The binder covered a patch of β-strands and adjoining loops on a class GN sortase from Alphaproteobacteria, a surface where hydrophobic side chains lay among asparagines and charged residues. Every structure and every change in binding described here was computed, not measured.

The target sequence: MQYAWHKSIKTGLDQKPWKSFDGVPIFRLRIKEHNVDQIVLSGNWGQSLAFGPAFHQESNLPGDGGATILSSHRDSHGIFIKNLQKGNVIEIQDRSKQWHTYIVENFNIININRDKIIKTGSKEALLIVTCYPFDALRAGTPLRYIVFANLKSS

The starting minibinder, 69 residues long: NPNYNVSGKLKVGSYIVFYDVDLKDKESVRRVKAKIRKLAAAEGLSDKEIRAVVREFVRGIKKLYKEQQ

Predicted structure:
């Protein structure tokens, strides 16, 4: 995963980690307070989630305003999500080597069969989504835990 | 120094609205209110229900500001 990331930032082009993998590295996710340093993938949602956080392609890119949305499995690459607290710093590096810094502001639990999300206001945001409850062993609940973080001014 | 930037959330019909406002900027608050009203109308809320949601928003931003001090 790291090799494909490093090559993608050098070339500015999509780099598959191997032939059968259809997702590509798009961001580096770093949370120093929690020792998190992971590669975020785009494309082939299910395969990408097996190897790290996944970017919602329908959401905004960092730097473009609005909201960037990531998902991760709660009990694998996304285990850190349950430990995030207000004021924690989240860093995203894009393929142009630009860092975007976000500050955790609040949290919400939604039901994906009932609830919709919209972001409004002048600040760019990052949303990190995982399945909820955190300690449930069964898949398929409609509940999601959402971490909301605002872009720190540069 | 007071922090005039507040971020919060509000349920509007089926929407969970994540918002931010700058309380020193009346236009910032007005723009978010307008979005909330538009969403509420699109969700089929009555005029009475829309006014209640807007009041909840206003109360919420005041509470968030106080908590940051």
């Amino acid at each position: 995963m790291q090799y494909a990331w490093h090559k993608s930032i050098k070339t500015g082009l999509d780099q598959k980690p191997w032939k059968s993998f259809d997702g590509v590295p798009i961001f580096r996710l770093r949370i120093k307070e929690h020792n998190v340093d992971q590669i975020v993938l785009s494309g082939n949602w299910g395969q990408s989630l097996a190897f790290g956080p996944a970017f919602h392609q329908e959401s905004n890119l960092p730097g473009d305003g609005g909201a960037t949305i990531l998902s991760s499995h709660r009990d694998s690459h996304g285990i850190f999500i349950k430990n995030l607290q207000k004021g924690n710093v989240i860093e995203i590096q894009d393929r142009s080597k630009q860092w975007h810094t976000y500050i955790v502001e609040n949290f919400n639990i939604i039901n994906i069969n009932r609830d919709k999300i919209i972001k409004t206001g002048s600040k760019e945001a990052l949303l990190i989504v995982t399945c909820y409850p955190f300690d449930a062993l069964r898949a398929g609940t409609p509940l999601r835990y959402i971490v909301f973080a605002n872009l720190k001014s540069s | 120094n007071p922090n005039y930037n507040v971020s919060g959330k509000l349920k509007v019909g089926s929407y969970i609205v994540f918002y931010d406002v700058d309380l020193k900027d009346k236009e910032s608050v007005r723009r978010v209110k307008a979005k909330i009203r538009k969403l509420a109308a699109a969700e089929g809320l009555s005029d009475k229900e829309i006014r209640a949601v807007v009041r909840e928003f206003v109360r919420g931003i005041k509470k968030l500001y106080k908590e940051q001090q």

The binder's second strand paired with the target's backbone from K116 to T120. Its first strand lay over the target's E105 to N108, and its first helix reached I118 and T120. Throughout, residues numbered above 100 belong to the target, and all substitutions are in the binder. Each candidate was made from the best design so far, which we will call the template, and compared with it.

## Candidate 1: N5E

We begin on the first strand, where N5E replaced an asparagine resting against the target's K123. Predicted affinity rose, and this candidate became the template. The glutamate kept the contact and added a salt bridge to the lysine, the likely source of the gain.

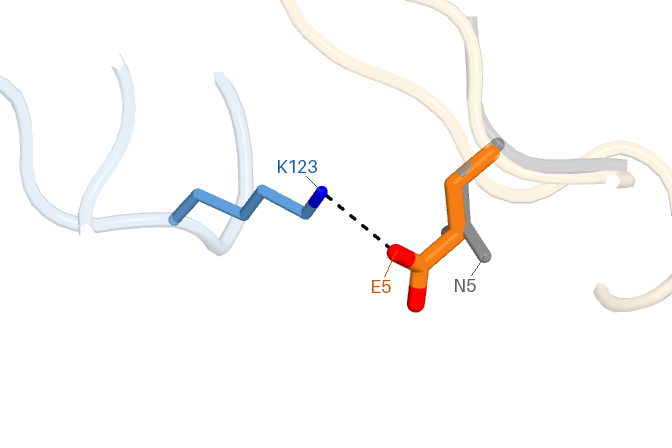
N5E beside the target's K123, with the old side chain in gray, the new one in orange and target residues in blue. These views use one predicted model apiece and draw its polar contacts as dashes; the description keeps to bonds found in a majority of the models.

## Candidate 2: E5D/V17G

E5D/V17G shortened the acid paired with K123 and removed a second-strand valine that touched I118. Computed binding went down sharply, and the binder could not be placed reliably. Glycine makes strands floppier and aspartate has less reach than glutamate, so either could have contributed.

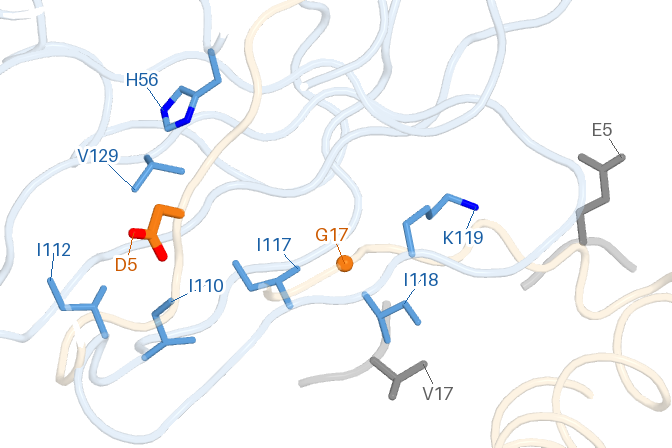
E5D/V17G laid onto the template's pose, with target residues including I117, I118 and K119.

## Candidate 3: K9E/D20Q

Next came K9E/D20Q. On the first strand, K9 had hydrogen-bonded to N108 and the backbone of F107. On the second, D20 had formed a salt bridge with K119 and hydrogen bonds to the loop at S122 and K123. The calculation strongly disfavored the pair and gave no trustworthy complex. Reversing one charge or erasing the other may have disrupted these polar contacts.

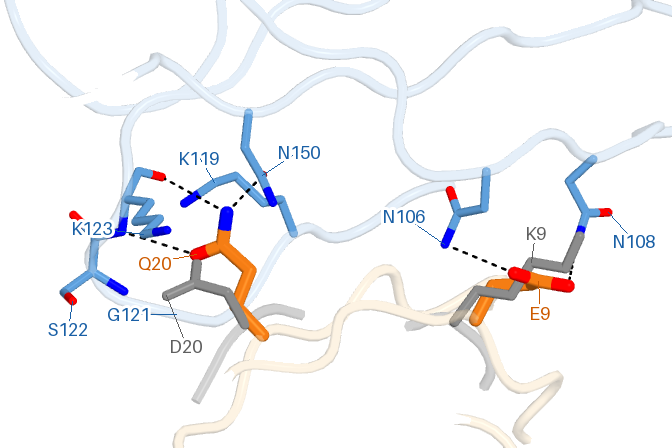
K9E/D20Q with target residues including N106, N108, K119 and K123.

## Candidate 4: F18L

In the second strand, F18L replaced a ring lying against N106, N108, I117 and F148. This candidate was predicted to bind better, so L18 joined E5 in the template. Leucine kept I117, F148 and the backbone pairing, gave up the asparagines and reached L127. The binder's I16 also gained contact with I117, and its L39 with I118. The hydrophobic surfaces probably fitted more closely in this setting.

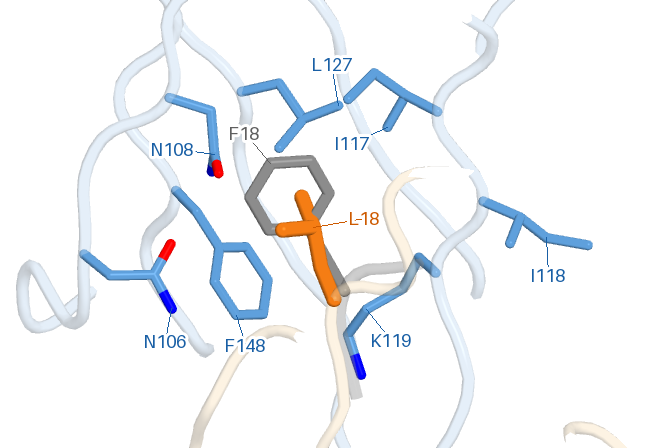
F18L among the target's N106, N108, I117, L127 and F148.

## Candidate 5: K9N

K9N changed a lysine that now leaned on N106 and hydrogen-bonded to the backbone of F107. Predicted affinity fell steeply. The asparagine made hydrogen bonds to N106 and N108, but the bond to F107 disappeared. Elsewhere, the binder's I16 came away from I117, and T120 lost both its contact with the binder's V32 and its backbone bond to D20. The new hydrogen bonds seem to have come at the cost of the wider fit.

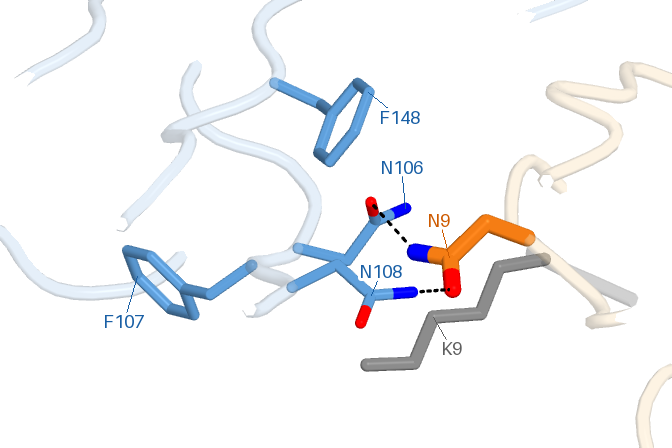
K9N with the target's N106, F107, N108 and F148.

## Candidate 6: K9N/L18M

K9N/L18M again replaced the lysine beside N106 and F107, this time along with the leucine touching I117, L127 and F148. Computed binding was essentially unchanged, and the template stayed. N9 bonded to both target asparagines, while methionine retained leucine's partners and added K119. The backbone bond between D20 and T120 survived. Set beside K9N alone, this suggested that a longer side chain at position 18 could accommodate N9.

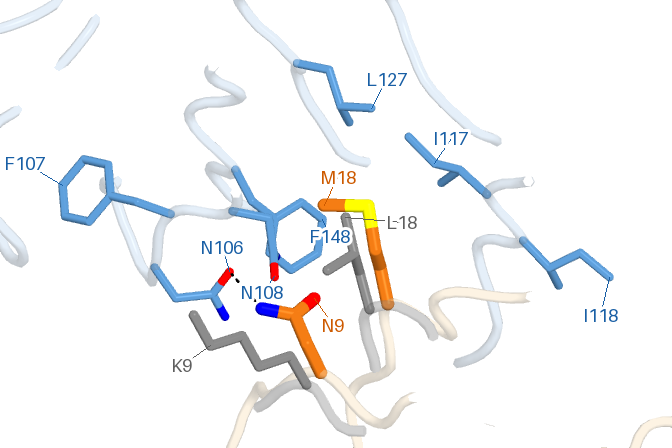
K9N/L18M with the target's N106, N108, I117, L127 and F148.

## Candidate 7: D20S

D20S took away the aspartate that paired with K119 and held the loop from G121 to K123. The candidate was predicted to bind worse. Serine still hydrogen-bonded to the loop's backbone, but lost the salt bridge and the G121 contact. A new salt bridge between the binder's E43 and the target's K116 apparently did not make up the difference.

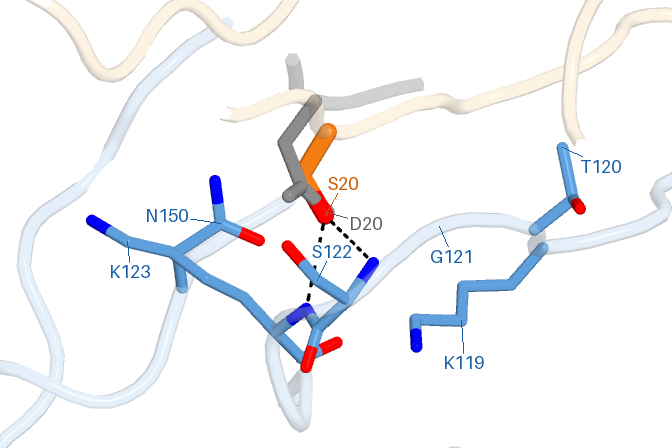
D20S beside the target's K119 to K123 and N150.

## Candidate 8: S7R

Back on the first strand, S7R replaced a small serine that touched E105 and hydrogen-bonded to N150. It was heavily disfavored by the calculation, and no dependable binding arrangement emerged. Arginine near a glutamate might sound attractive, but there was perhaps too little room for so long a side chain.

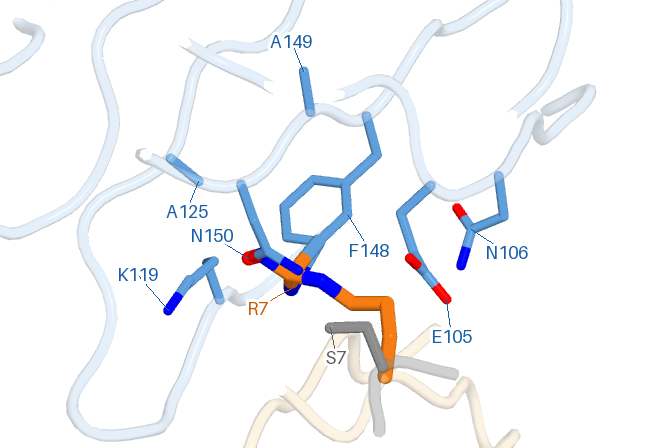
S7R with target residues including E105, N106, F148 and N150.

## Candidate 9: D20H

D20H put a ring in place of the aspartate engaging K119 and the neighboring loop. Computed binding went down. Histidine kept the backbone bond to T120 and lay against K123 and N150, but made neither the salt bridge nor the loop hydrogen bonds. As with serine, the likely lesson was that this lysine-flanked site preferred a negative charge.

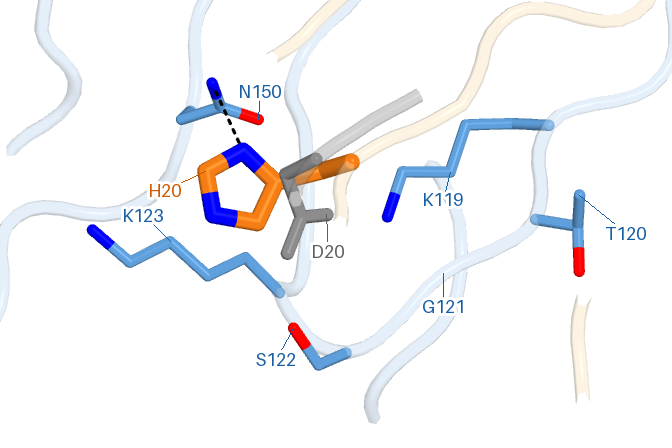
D20H beside the target's K119, S122, K123 and N150.

## Candidate 10: Y19T

Y19T altered a second-strand tyrosine that only grazed T120 and F148. Predicted affinity fell a long way, leaving the binder's position uncertain. Such faint contacts did not explain the result. The tyrosine may instead have supported the binder's own fold.

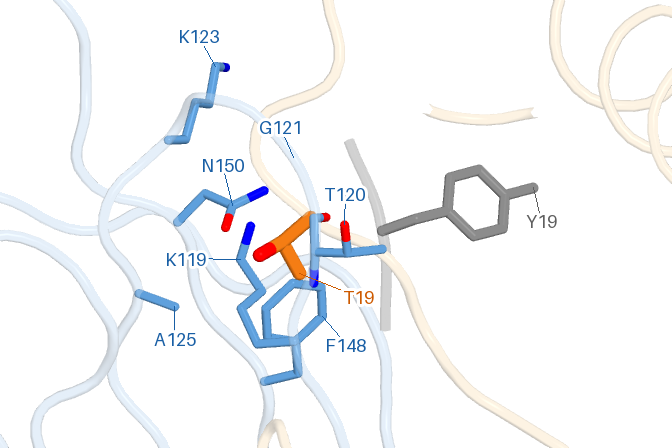
Y19T laid onto the template's pose, with target residues including T120 and F148.

## Candidate 11: L18A

L18A trimmed the leucine touching I117, L127 and F148 to a methyl group. The calculation disfavored it. Alanine preserved the backbone pairing and still met F148, but no longer reached I117 or L127, and the binder's V32 parted from T120. It was probably too small to cover this hydrophobic patch.

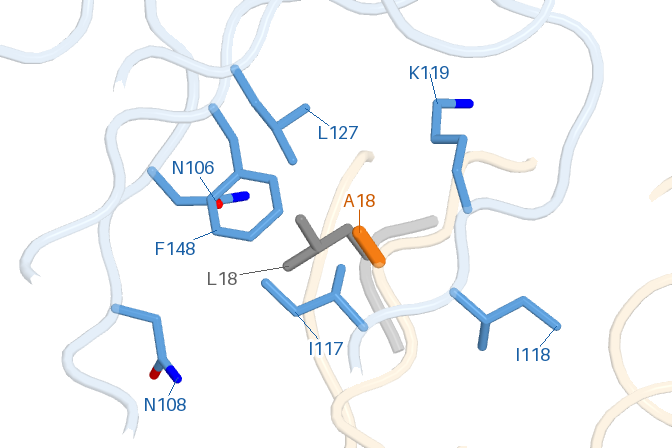
L18A with the target's I117, L127 and F148.

## Candidate 12: K9G

K9G removed the side chain that lay along N106 and bonded to the backbone of F107. This candidate was predicted to bind much worse. Glycine scarcely reached N106 and N108, and the binder's I16 lost its contact with I117. Both the missing interactions and a more flexible first strand were plausible causes.

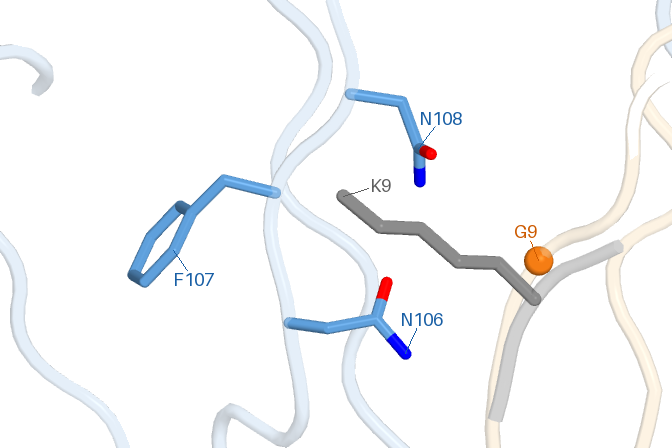
K9G with the target's N106, F107 and N108.

## Candidate 13: V17W/L18T

V17W/L18T changed neighbors on the second strand: the valine on I118 and the leucine on I117, L127 and F148. Computed binding dropped greatly, with no credible complex to inspect. Tryptophan may have crowded the interface, or threonine may have been too small and polar for its site, but the two effects could not be separated.

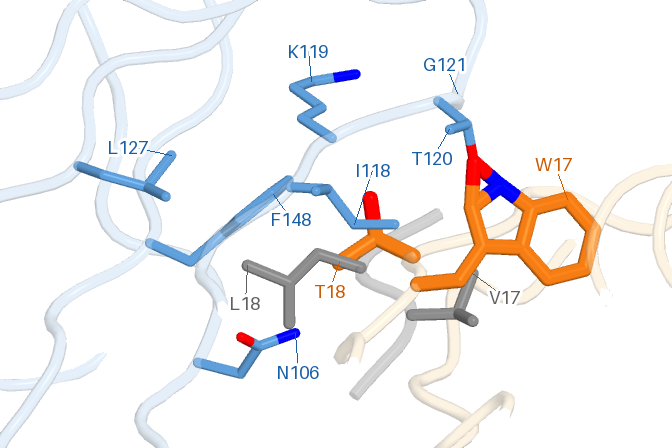
V17W/L18T with target residues including I118, L127 and F148.

## Candidate 14: I16M/D20S

I16M/D20S replaced the aspartate paired with K119 together with a second-strand isoleucine, which touched I117 and made backbone bonds to K116 and I118. Predicted affinity fell sharply. Methionine kept those backbone bonds but lost I117, while serine again held the loop without a salt bridge. Since D20S alone had cost less, I16M probably added to the damage, perhaps because the branched isoleucine suited the strand better.

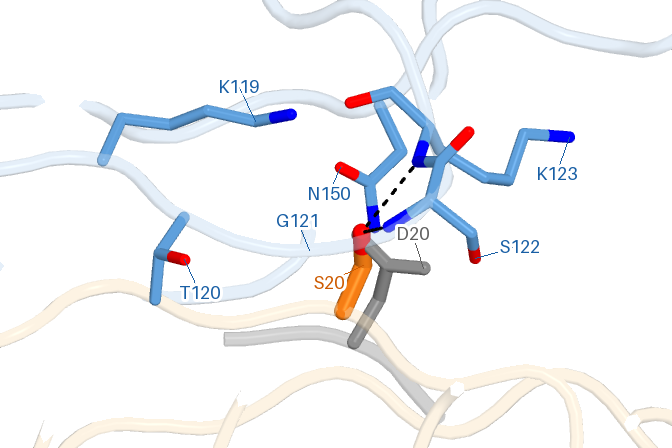
The D20S substitution beside the target's K119 to K123 and N150.

## Candidate 15: L18I

L18I merely moved a branch in the side chain that met I117, L127 and F148. The candidate was predicted to bind worse. Isoleucine retained the backbone pairing and F148 and picked up K119, but let go of I117 and L127. The two residues are the same size, so shape and reach appeared to matter here.

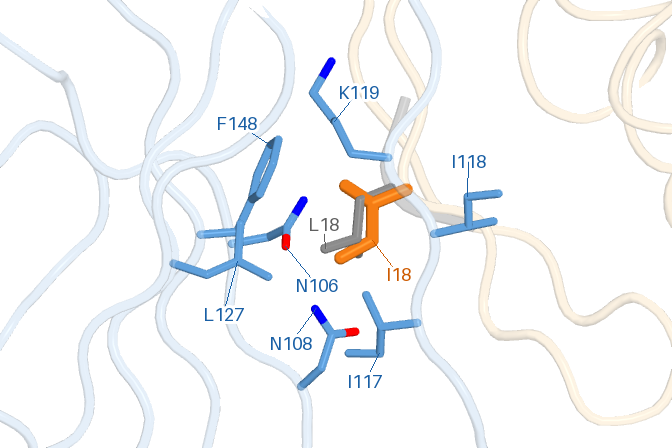
L18I among the target's I117, K119, L127 and F148.

## Candidate 16: E5D/L39I

E5D/L39I combined two conservative substitutions, one at the glutamate paired with K123 and one at a helix leucine resting on I118. The calculation strongly disfavored them and could not settle on a placement for the binder. Aspartate might have fallen short of the lysine, and isoleucine is less suited to helices than leucine. Neither substitution was tested alone.

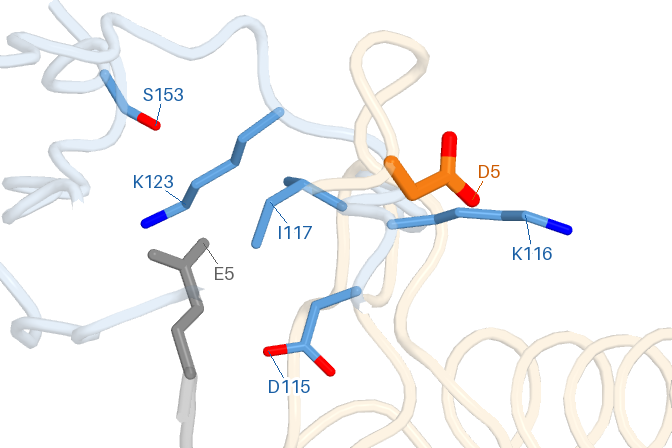
E5D laid onto the template's pose, with target residues including K116, I117 and K123.

## Candidate 17: K9N/L18F

K9N/L18F exchanged the lysine at N106 and F107 for asparagine, and restored phenylalanine where leucine touched I117, L127 and F148. Computed binding went up, and both substitutions entered the template. N9 hydrogen-bonded to N106, N108 and also the backbone of F107, while F18 lay against N108, I117, I146 and F148. The gain came even though the binder's I16, V32 and L39 loosened from I117, T120 and I118, respectively.

Notice that leucine had been favored over phenylalanine alongside K9, yet the order reversed alongside N9. Both new residues touched N108, so they plausibly fitted around it as a pair.

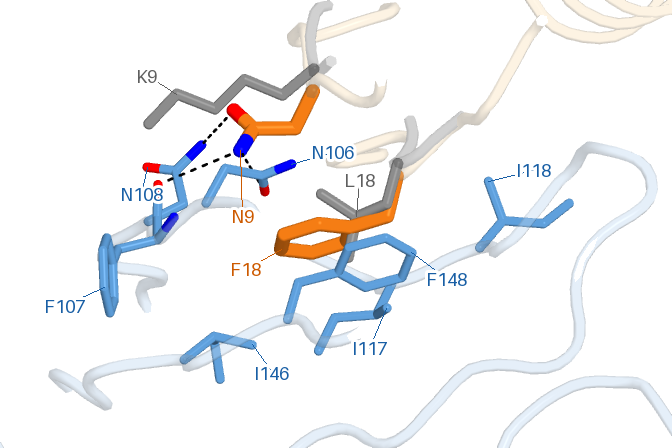
K9N/L18F with the target's N106, F107, N108, I117, I146 and F148.

## Candidate 18: E5P/F18I

E5P/F18I replaced the glutamate bridging to K123 and the ring against N108, I117, I146 and F148. This candidate was predicted to bind far worse, and its contacts could not be assigned with confidence. Proline removes the charge and tends to break strands, while isoleucine has less reach than phenylalanine. Either or both could have been responsible.

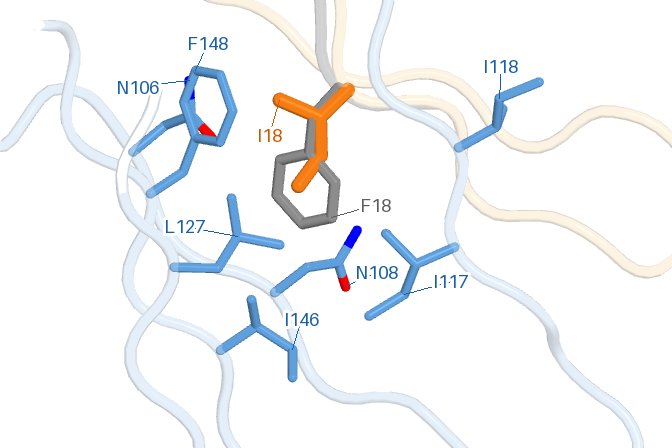
F18I laid onto the template's pose, with the target's N108, I117, I146 and F148.

## Candidate 19: L39K

L39K put a charge on the first helix, at a leucine that by now only brushed I118. Predicted affinity fell steeply, and no reliable complex emerged. That slight contact could hardly account for the loss, so the leucine may have been needed in the binder's own hydrophobic core.

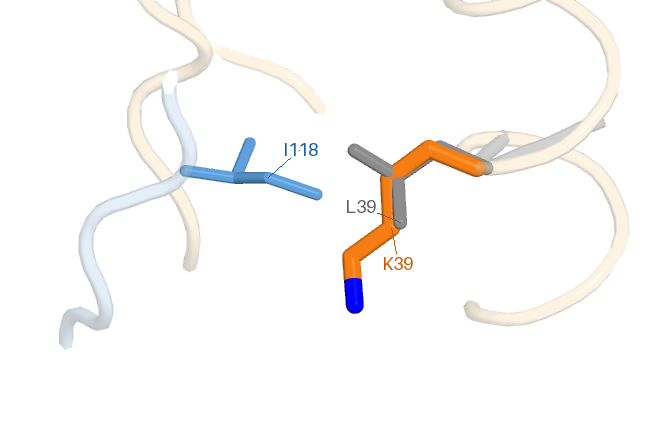
L39K laid onto the template's pose, with the target's I118.

## The final design and its interface

The best design overall was candidate 17. It differed from the start only by N5E/K9N, since position 18 had returned to phenylalanine. It was predicted to bind far better than the starting design, and its interface was modelled with confidence.

The final sequence: NPNYEVSGNLKVGSYIVFYDVDLKDKESVRRVKAKIRKLAAAEGLSDKEIRAVVREFVRGIKKLYKEQQ

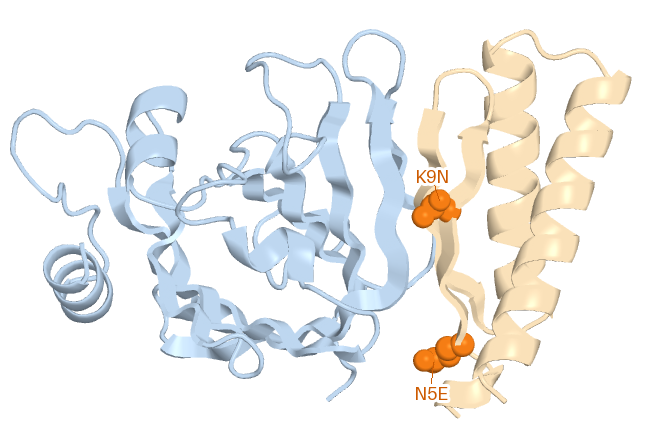
The whole final complex, with the target in pale blue, the binder in pale orange and the side chains that differ from the start as orange spheres.

So what did this target want from a binder? The predictions favored a strand whose backbone paired with the target's K116, I118 and T120, with hydrophobic side chains at binder positions 15 to 18. Position 18 needed enough reach to meet I117 as well as F148, which alanine and isoleucine lacked. Its best occupant depended on position 9: leucine did well with lysine, but phenylalanine did better still with an asparagine bonding to N106, F107 and N108.

Around that center, the predictions favored acids facing the target's lysines, with glutamate at position 5 for K123 and aspartate at position 20 for K119 and the adjoining loop. At position 7, they preferred the small, hydrogen-bonding serine to arginine.

They argued against removing the charge at position 20, putting glycine in the strands, and combining N9 with L18. Proline at position 5 was suspect too, though it was tried only in a pair. Finally, they favored keeping the binder's Y19 and L39, which hardly touched the target but may have held the binder in the shape that this surface required.